# Engineering an antibody Fv against a four helix bundle protein

The target was a four helix bundle protein from a Patescibacteria bacterium.

Target sequence: MAQYSHLPIYIKTYEFIKFVYRVVQQFRKEYKYSLGAELQQIIWQVLDEIIQTNSLPDSQKKEGIEKISRLFDKFKIRFRLAYEIGLITSKKFSQAQKEFGG

Starting Fv, numbered sequentially along each chain: VH: EVQLQQSGPELVKPGASVKISCKASGYKSNNVYFNWVKQSHGKNLEWIGLIDLGFGNARYNQKFKGKATLTVDKSSRTAYMELLSLTSEDSAVYYCARELISQLYFDVWGAGTTVTVSS VL: DIQMTQTTSSLSASLGDRVTISCRASQDGDIVVHWYQQKPDGTVNLLIFYTDSLHSGVPSRFSGSGSGTDYSLTISNLEQEDIATYFCQQDNGITRTFGGGTKLEIK

The two are predicted to dock like this:
Amino acid sequence: MAQYSHLPIYIKTYEFIKFVYRVVQQFRKEYKYSLGAELQQIIWQVLDEIIQTNSLPDSQKKEGIEKISRLFDKFKIRFRLAYEIGLITSKKFSQAQKEFGG
Amino acid sequence: EVQLQQSGPELVKPGASVKISCKASGYKSNNVYFNWVKQSHGKNLEWIGLIDLGFGNARYNQKFKGKATLTVDKSSRTAYMELLSLTSEDSAVYYCARELISQLYFDVWGAGTTVTVSS
Amino acid sequence: DIQMTQTTSSLSASLGDRVTISCRASQDGDIVVHWYQQKPDGTVNLLIFYTDSLHSGVPSRFSGSGSGTDYSLTISNLEQEDIATYFCQQDNGITRTFGGGTKLEIK
């Protein structure tokens, strides 16, 4: 078992990845492998960066944390677009914020 | 502190148009939506539409298409609403309200702009 | 469009009372519901978002609940500053609609 698998942020992000896959599964076909795939790719990059940043000494974590924040911003913009064009319901959008906080 | 500063009251004649403004301060991100809400007779609230500060894309309540036009100036962080072909039914208080792209609720409201349409 | 109905247009209660304001959606859907307070001077504040989440800075005597078509705002231990009109608002991803409001007065 890898040490990072017990981190609250790792666990929360991993559960969010599962949530994102469930949401994208319901996208209309023309968006599933475009916008849907982008959402999935970005959230995986977030998890990968969490793992990498956790392996750094505390004095070097600042840049990694800032990169994670920028990846989440990219995700939020695309997730909002998916909502605006009707791929994500208000309930699913609110669930994402309420449970995972961004 | 985040604030939305709305332009002052307007007294206009029937058939004219009016443009009112909402300036955001205390928040630096462009990842916000400005929502506009009409309050008639001090009672009923109606959502007019929203506009995205970052991309300038607007979405309208169908009832207000052709009545309201939403624009933004990104550099001044100011949203605008133009109301066209005014009638007495357009007399109301108009609020702007902030919605962050990550949320679906209006967390900051302006003080409102009173528009009075009179002959 | 989903219409939101607040059947009680005005409500009178005493200081210290527990008050419940109801809001009903015209149909069950994938909606979210929020509650706003409008003070007599016109100031509008968010109280509750996503049915039951308390907005930052809002006193804990406010709470929200509901599901399906039925939603409510509860104010426990009513205070003078709670004189206001309370609006529910739904968002179904297409439009946003407000209830007609419930004006709360203190006897």

Every structure and outcome described here was computed, and none was measured at the bench.

## The VL loops and VH CDR1

The first mutant combined VL D30E, V32E and R96G, and its predicted affinity was far lower than that of the starting design. VL D30 had rested against target T89 and VL V32 against target S90, while VL R96 lay near the like charge of target R80. The mutant could not be placed reliably, so its contacts offered no explanation. The starting design remained the incumbent, the best design so far.

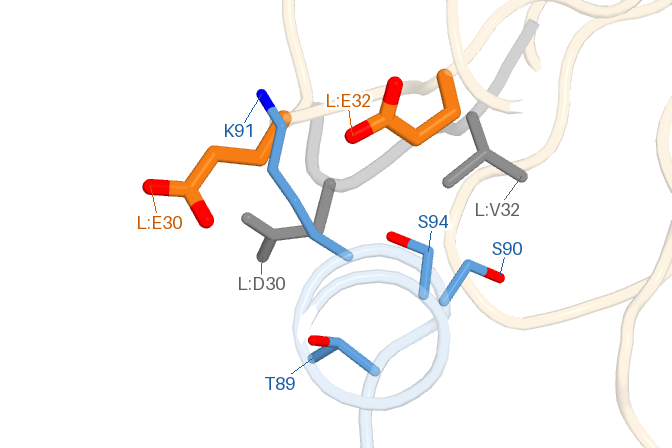
VL V32E and D30E are laid onto the incumbent's pose near target T89, S90, K91 and S94, with old side chains gray, new ones orange and target residues blue. The close-ups each come from a single predicted structure, whose polar contacts are dashed; only those that persist from model to model count as bonds in the text.

Together, VL D30Y, D91L and G93L were predicted to be very harmful. VL D91 had hydrogen-bonded to target Y83, and both VL D91 and G93 had made backbone hydrogen bonds with target S90. No dependable structure emerged, although leucine's inability to form a side-chain hydrogen bond may have contributed.

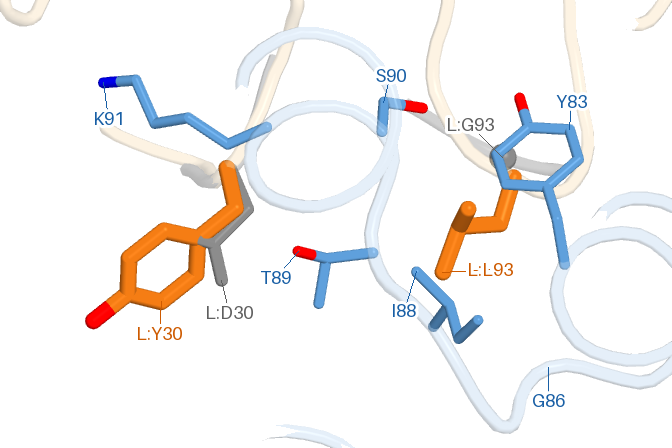
VL G93L and D30Y are superimposed on the incumbent's pose near target Y83, T89, S90 and K91.

With VL Y50H, D52L and S53G, predicted affinity was much lower. The histidine preserved the tyrosine's contacts with target S94 and Q97 but not with target K98, which also lost its salt bridge to VL D52. Elsewhere, VH Y105 lost its hydrogen bond to target Q97. Letting go of the lysine probably accounted for part of the decline.

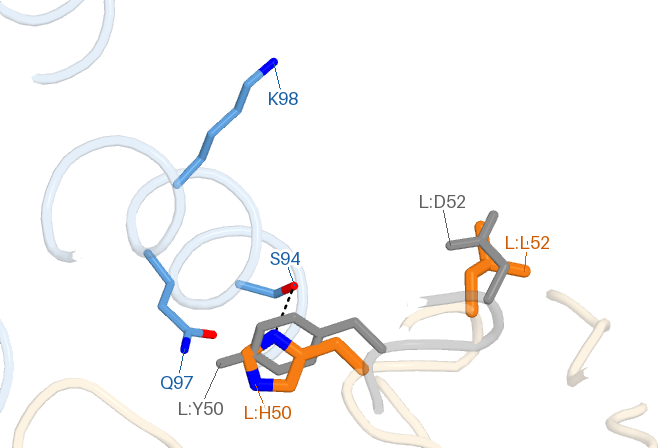
VL Y50H and D52L are shown with target S94, Q97 and K98.

VH N31L with VL T95S and R96S gave a higher predicted affinity, and this mutant became the incumbent. Where the asparagine had only grazed target I77, the leucine packed against target D73 and I77. VL R96S removed a positive charge from beside target R80, and VL position 95 made no lasting contact before or after. VL D30 also gained hydrogen bonds to target T89 and K91. Better hydrophobic packing and less repulsion were both plausible causes.

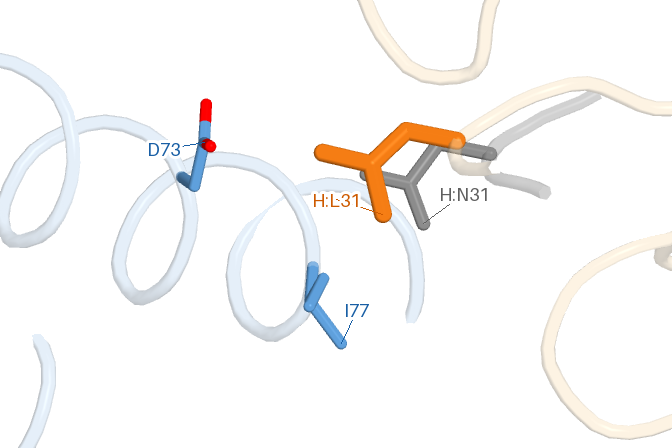
VH N31L is shown beside target D73 and I77.

## The CDR3 loops and their neighbors

The replacements VH E99W, VH I101Y and VL G93Y lowered predicted affinity sharply. The tryptophan gave up the salt bridge from VH E99 to target R80, and VH Y101 lacked the isoleucine's packing against that arginine. VL Y93 lay against target Y83 and E84, while the salt bridge from VH R59 to target E84 disappeared. Three aromatic side chains may have been too bulky for this charged patch.

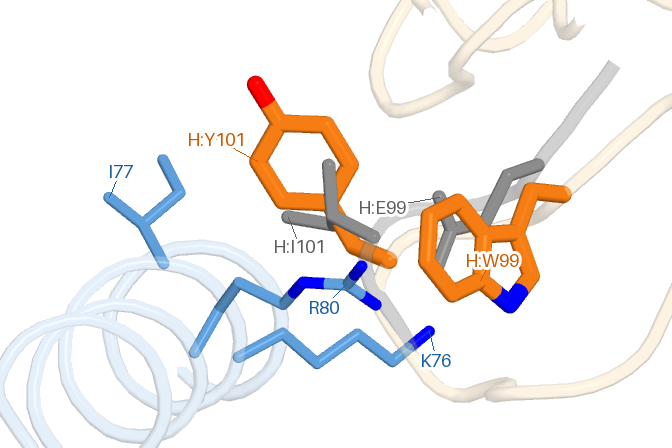
VH I101Y and E99W are shown with target K76, I77 and R80.

A mutant carrying VH L31N, VH I101T and VL S96A had a far lower predicted affinity. In the incumbent, VH L31 and I101 both covered target I77, whereas VL S96 made no stable contact. The new binding geometry was uncertain, but two more polar side chains would be expected to suit that hydrophobic spot poorly.

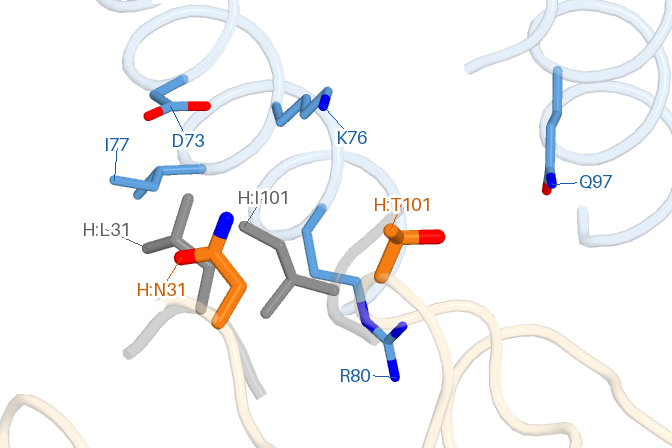
VH I101T and L31N are laid onto the incumbent's pose near target D73, K76, I77 and R80.

The pair VL D30E and V32W was predicted to be strongly harmful. The glutamate kept the hydrogen bond to target T89 but lost the aspartate's packing and backbone pairing with target K91. The tryptophan added hydrogen bonds to target S90 and S94, yet VH L104 came away from target S90 and VL D52 lost its salt bridge to target K98. The larger side chains apparently disturbed more than they contributed.

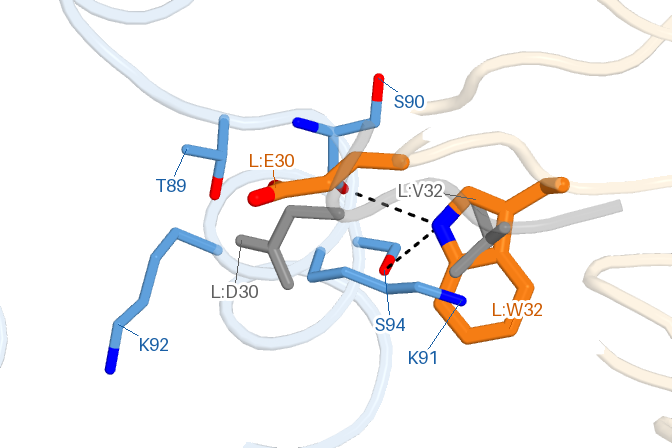
VL V32W and D30E are shown with target T89, S90, K91 and S94.

Predicted affinity was lower for VH Q103R combined with VL S53E and G93L. The arginine retained a backbone hydrogen bond to target R80 and added packing and a hydrogen bond at target Q97. VL E53, like the serine, only brushed target K98. VL L93 pressed against target E84 but lost the glycine's backbone hydrogen bond to target Y83, and VL D91 lost a hydrogen bond to the same tyrosine. These losses may have outweighed the gains.

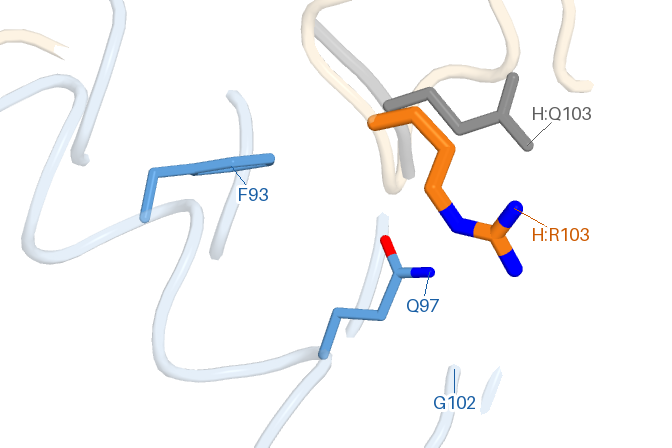
VH Q103R is shown with target F93, Q97 and G102.

VH E99M, VH Q103R and VL S53E were jointly predicted to be helpful, and all three passed into the new incumbent. The arginine again engaged target Q97, and VL E53 took over the salt bridge to target K98 from VL D52. The methionine made only marginal contact with target R80, so the former salt bridge there was dispensable in this setting. Comparison with the preceding mutant suggested a benefit from keeping VL G93, introducing VH M99, or both.

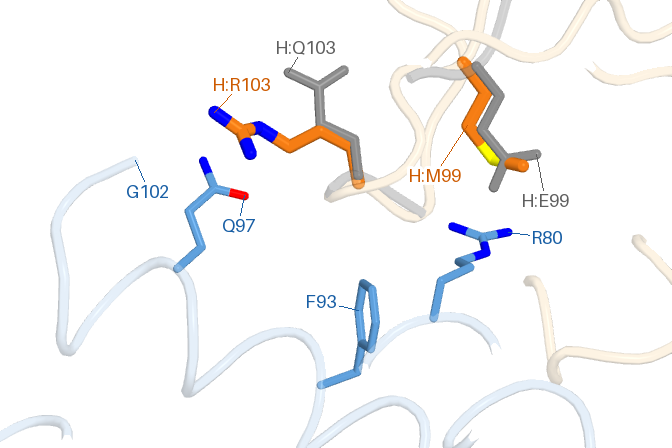
VH Q103R and E99M are shown with target R80, F93 and Q97.

Combining VH I101T with the reversions VH R103Q and VL E53S lowered predicted affinity. The threonine still contacted target R80 but lacked the isoleucine's reach to target K76 and I77. The reversions removed the arginine's contacts with target Q97 and the glutamate's salt bridge to target K98. Gains elsewhere, including a hydrogen bond from VH Y105 to target Q97, seemed insufficient to compensate.

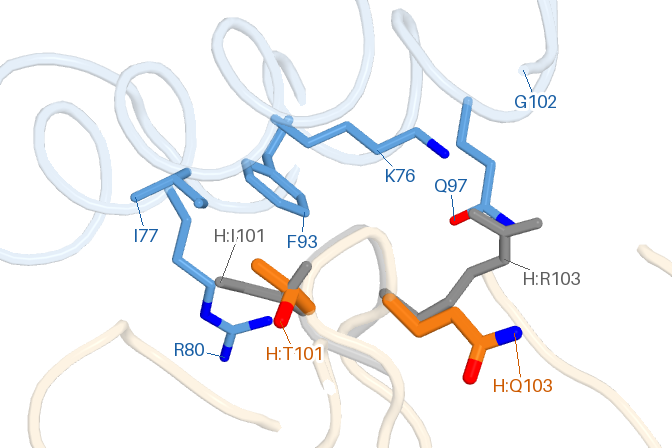
VH I101T and R103Q are shown with target K76, I77, R80 and Q97.

VH L100I with VL E53M and G93V was predicted to be harmful. Either residue at VH position 100 only skimmed target R80. The methionine packed against target K98, whose salt bridge returned to VL D52. The valine kept the backbone hydrogen bond to target Y83 and added packing on target Y83 and E84. The contacts did not explain the decline, though the loop may have favored glycine's conformational freedom.

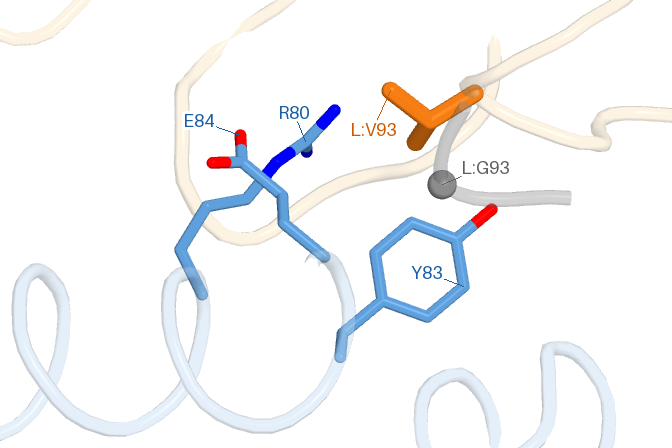
VL G93V is shown with target R80, Y83 and E84.

## Aromatic and hydrophobic positions around the site

For VH L31V with VL Y50L and D91S, predicted affinity was far lower. VH L31 had packed against target D73 and I77, VL Y50 had lain across target S94 and Q97 with a hydrogen bond to the latter, and VL D91 had bonded to target Y83 and S90. Three separate patches were thus altered at once, and without a trustworthy model the loss could not be apportioned.

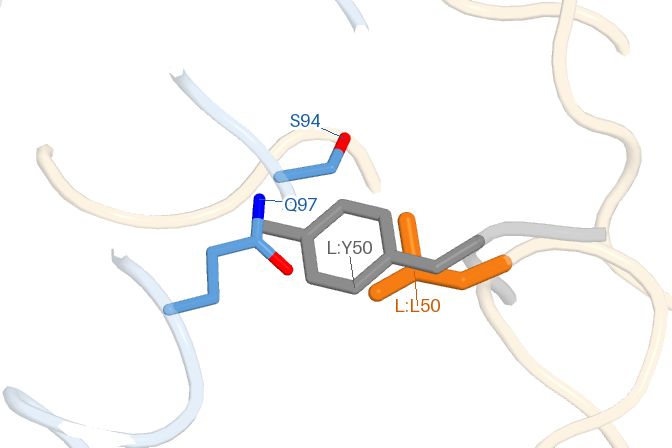
VL Y50L is shown with target S94 and Q97.

VH L31F and Y33S together reduced predicted affinity. The phenylalanine touched target D73 and I77, as the leucine had. The serine, however, lost both the tyrosine's packing against target R80 and its hydrogen bond to target E84. Removal of the tyrosine was the likelier cause, although it was not tested alone.

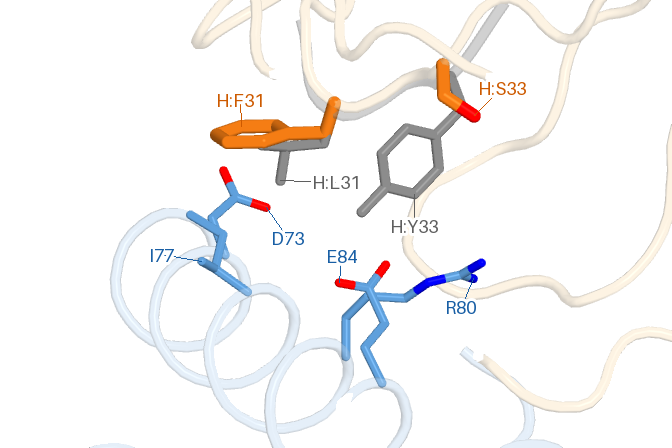
VH L31F and Y33S are shown with target D73, I77, R80 and E84.

The combination of VH I101K, VH Y105I and VL I31L was predicted to be severely harmful. VH Y105 and VL I31 had made only glancing contacts, but VH I101 had nestled among target K76, I77 and R80. No reliable complex was obtained. A lysine at that position could have been repelled by the two basic target residues.

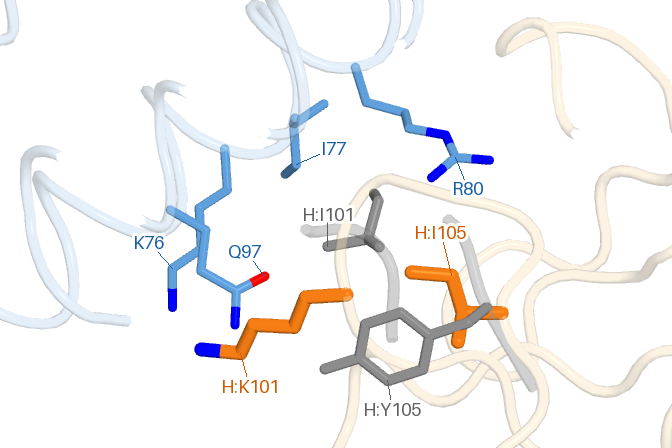
VH I101K and Y105I are superimposed on the incumbent's pose near target K76, I77, R80 and Q97.

Predicted affinity was higher with VH D52F and Y105F, and both were carried forward. Neither phenylalanine made a persistent target contact. Previously, the aspartate had made none and the tyrosine had only grazed target Q97. Nearby, VH F55 gained packing against target I77. An indirect adjustment of VH CDR2 was therefore possible, but direct contacts did not account for the gain.

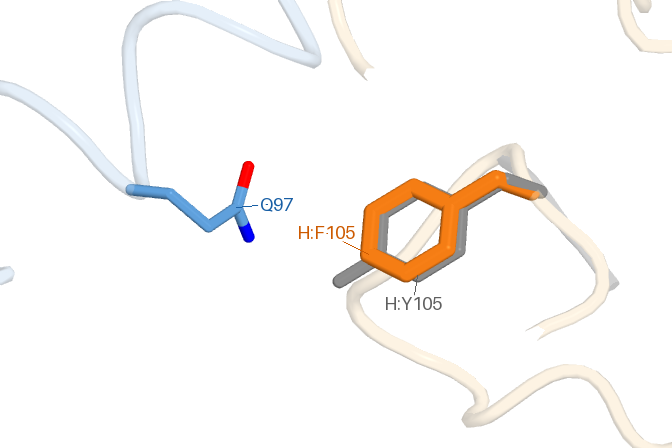
VH Y105F is shown beside target Q97.

## The flanks of VH CDR3

VH L100R with VL E53Q and I94V was predicted to be harmless but no improvement, so the incumbent stayed. VH position 100 remained at the fringe of target R80, as did VL position 94 at target E84. VL E53 only brushed target K98 in this incumbent, and the glutamine lost that contact. Such peripheral positions presumably had little to lose.

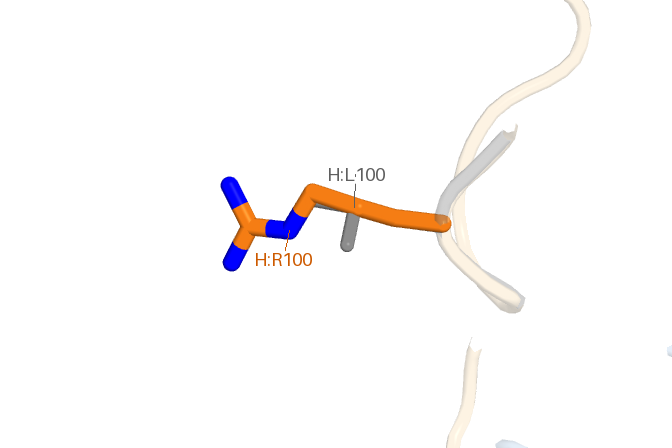
VH L100R is shown with no target residue near enough to be drawn.

The mutant bearing VH L31V and R103Y had a lower predicted affinity. The valine still packed against target D73 and I77, and the tyrosine kept both the backbone hydrogen bond to target R80 and the packing on target Q97. The unchanged contacts left the decline unexplained.

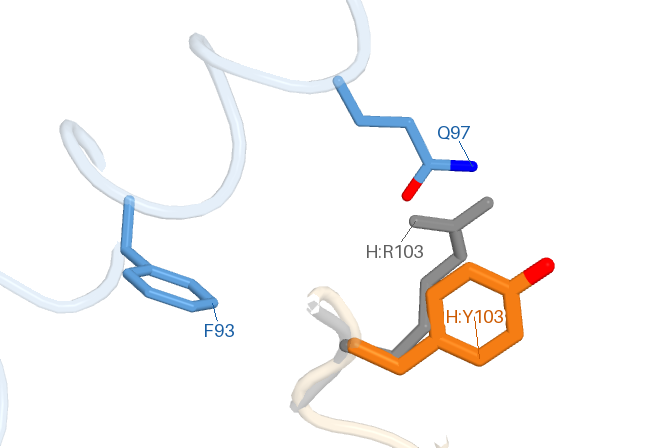
VH R103Y is shown with target F93 and Q97.

## The interface as a whole

The best design was the incumbent established by VH D52F and Y105F. It also carried VH N31L, E99M and Q103R and VL S53E, T95S and R96S. Its predicted affinity was far higher than that of the starting design, and its interface was modelled with confidence.

Final sequence: VH: EVQLQQSGPELVKPGASVKISCKASGYKSNLVYFNWVKQSHGKNLEWIGLIFLGFGNARYNQKFKGKATLTVDKSSRTAYMELLSLTSEDSAVYYCARMLISRLFFDVWGAGTTVTVSS VL: DIQMTQTTSSLSASLGDRVTISCRASQDGDIVVHWYQQKPDGTVNLLIFYTDELHSGVPSRFSGSGSGTDYSLTISNLEQEDIATYFCQQDNGISSTFGGGTKLEIK

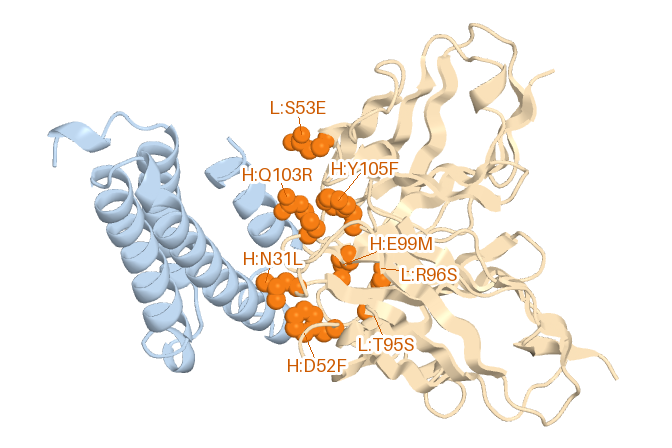
The final complex is shown with the target pale blue, the binder pale orange and the side chains that differ from the start as orange spheres.

Around target I77 and R80, the predictions favored hydrophobic cover. VH L31, F55 and I101 packed on the isoleucine, and VH Y33, M99 and I101 on the arginine, which also formed backbone hydrogen bonds with VH I101 and R103. Target E84 was met by a hydrogen bond from VH Y33 and the positive charge of VH R59.

Across the rest of the site, they favored a leucine at VH 104 against target Y83, S90 and F93, with VL D91, N92 and G93 hydrogen-bonding to target Y83. The compact VL D30 and V32 suited the stretch from target T89 to S94, while the aromatic VL Y50 and the long VH R103 reached target Q97.

Because replacements always came in groups, the warnings for single positions remained inferences. The predictions argued against extra positive charge close to target R80, polar or aromatic substitutes for VH I101, larger residues at VL 30, 32 and 93, and the removal of VH Y33, VL Y50 or VL D91.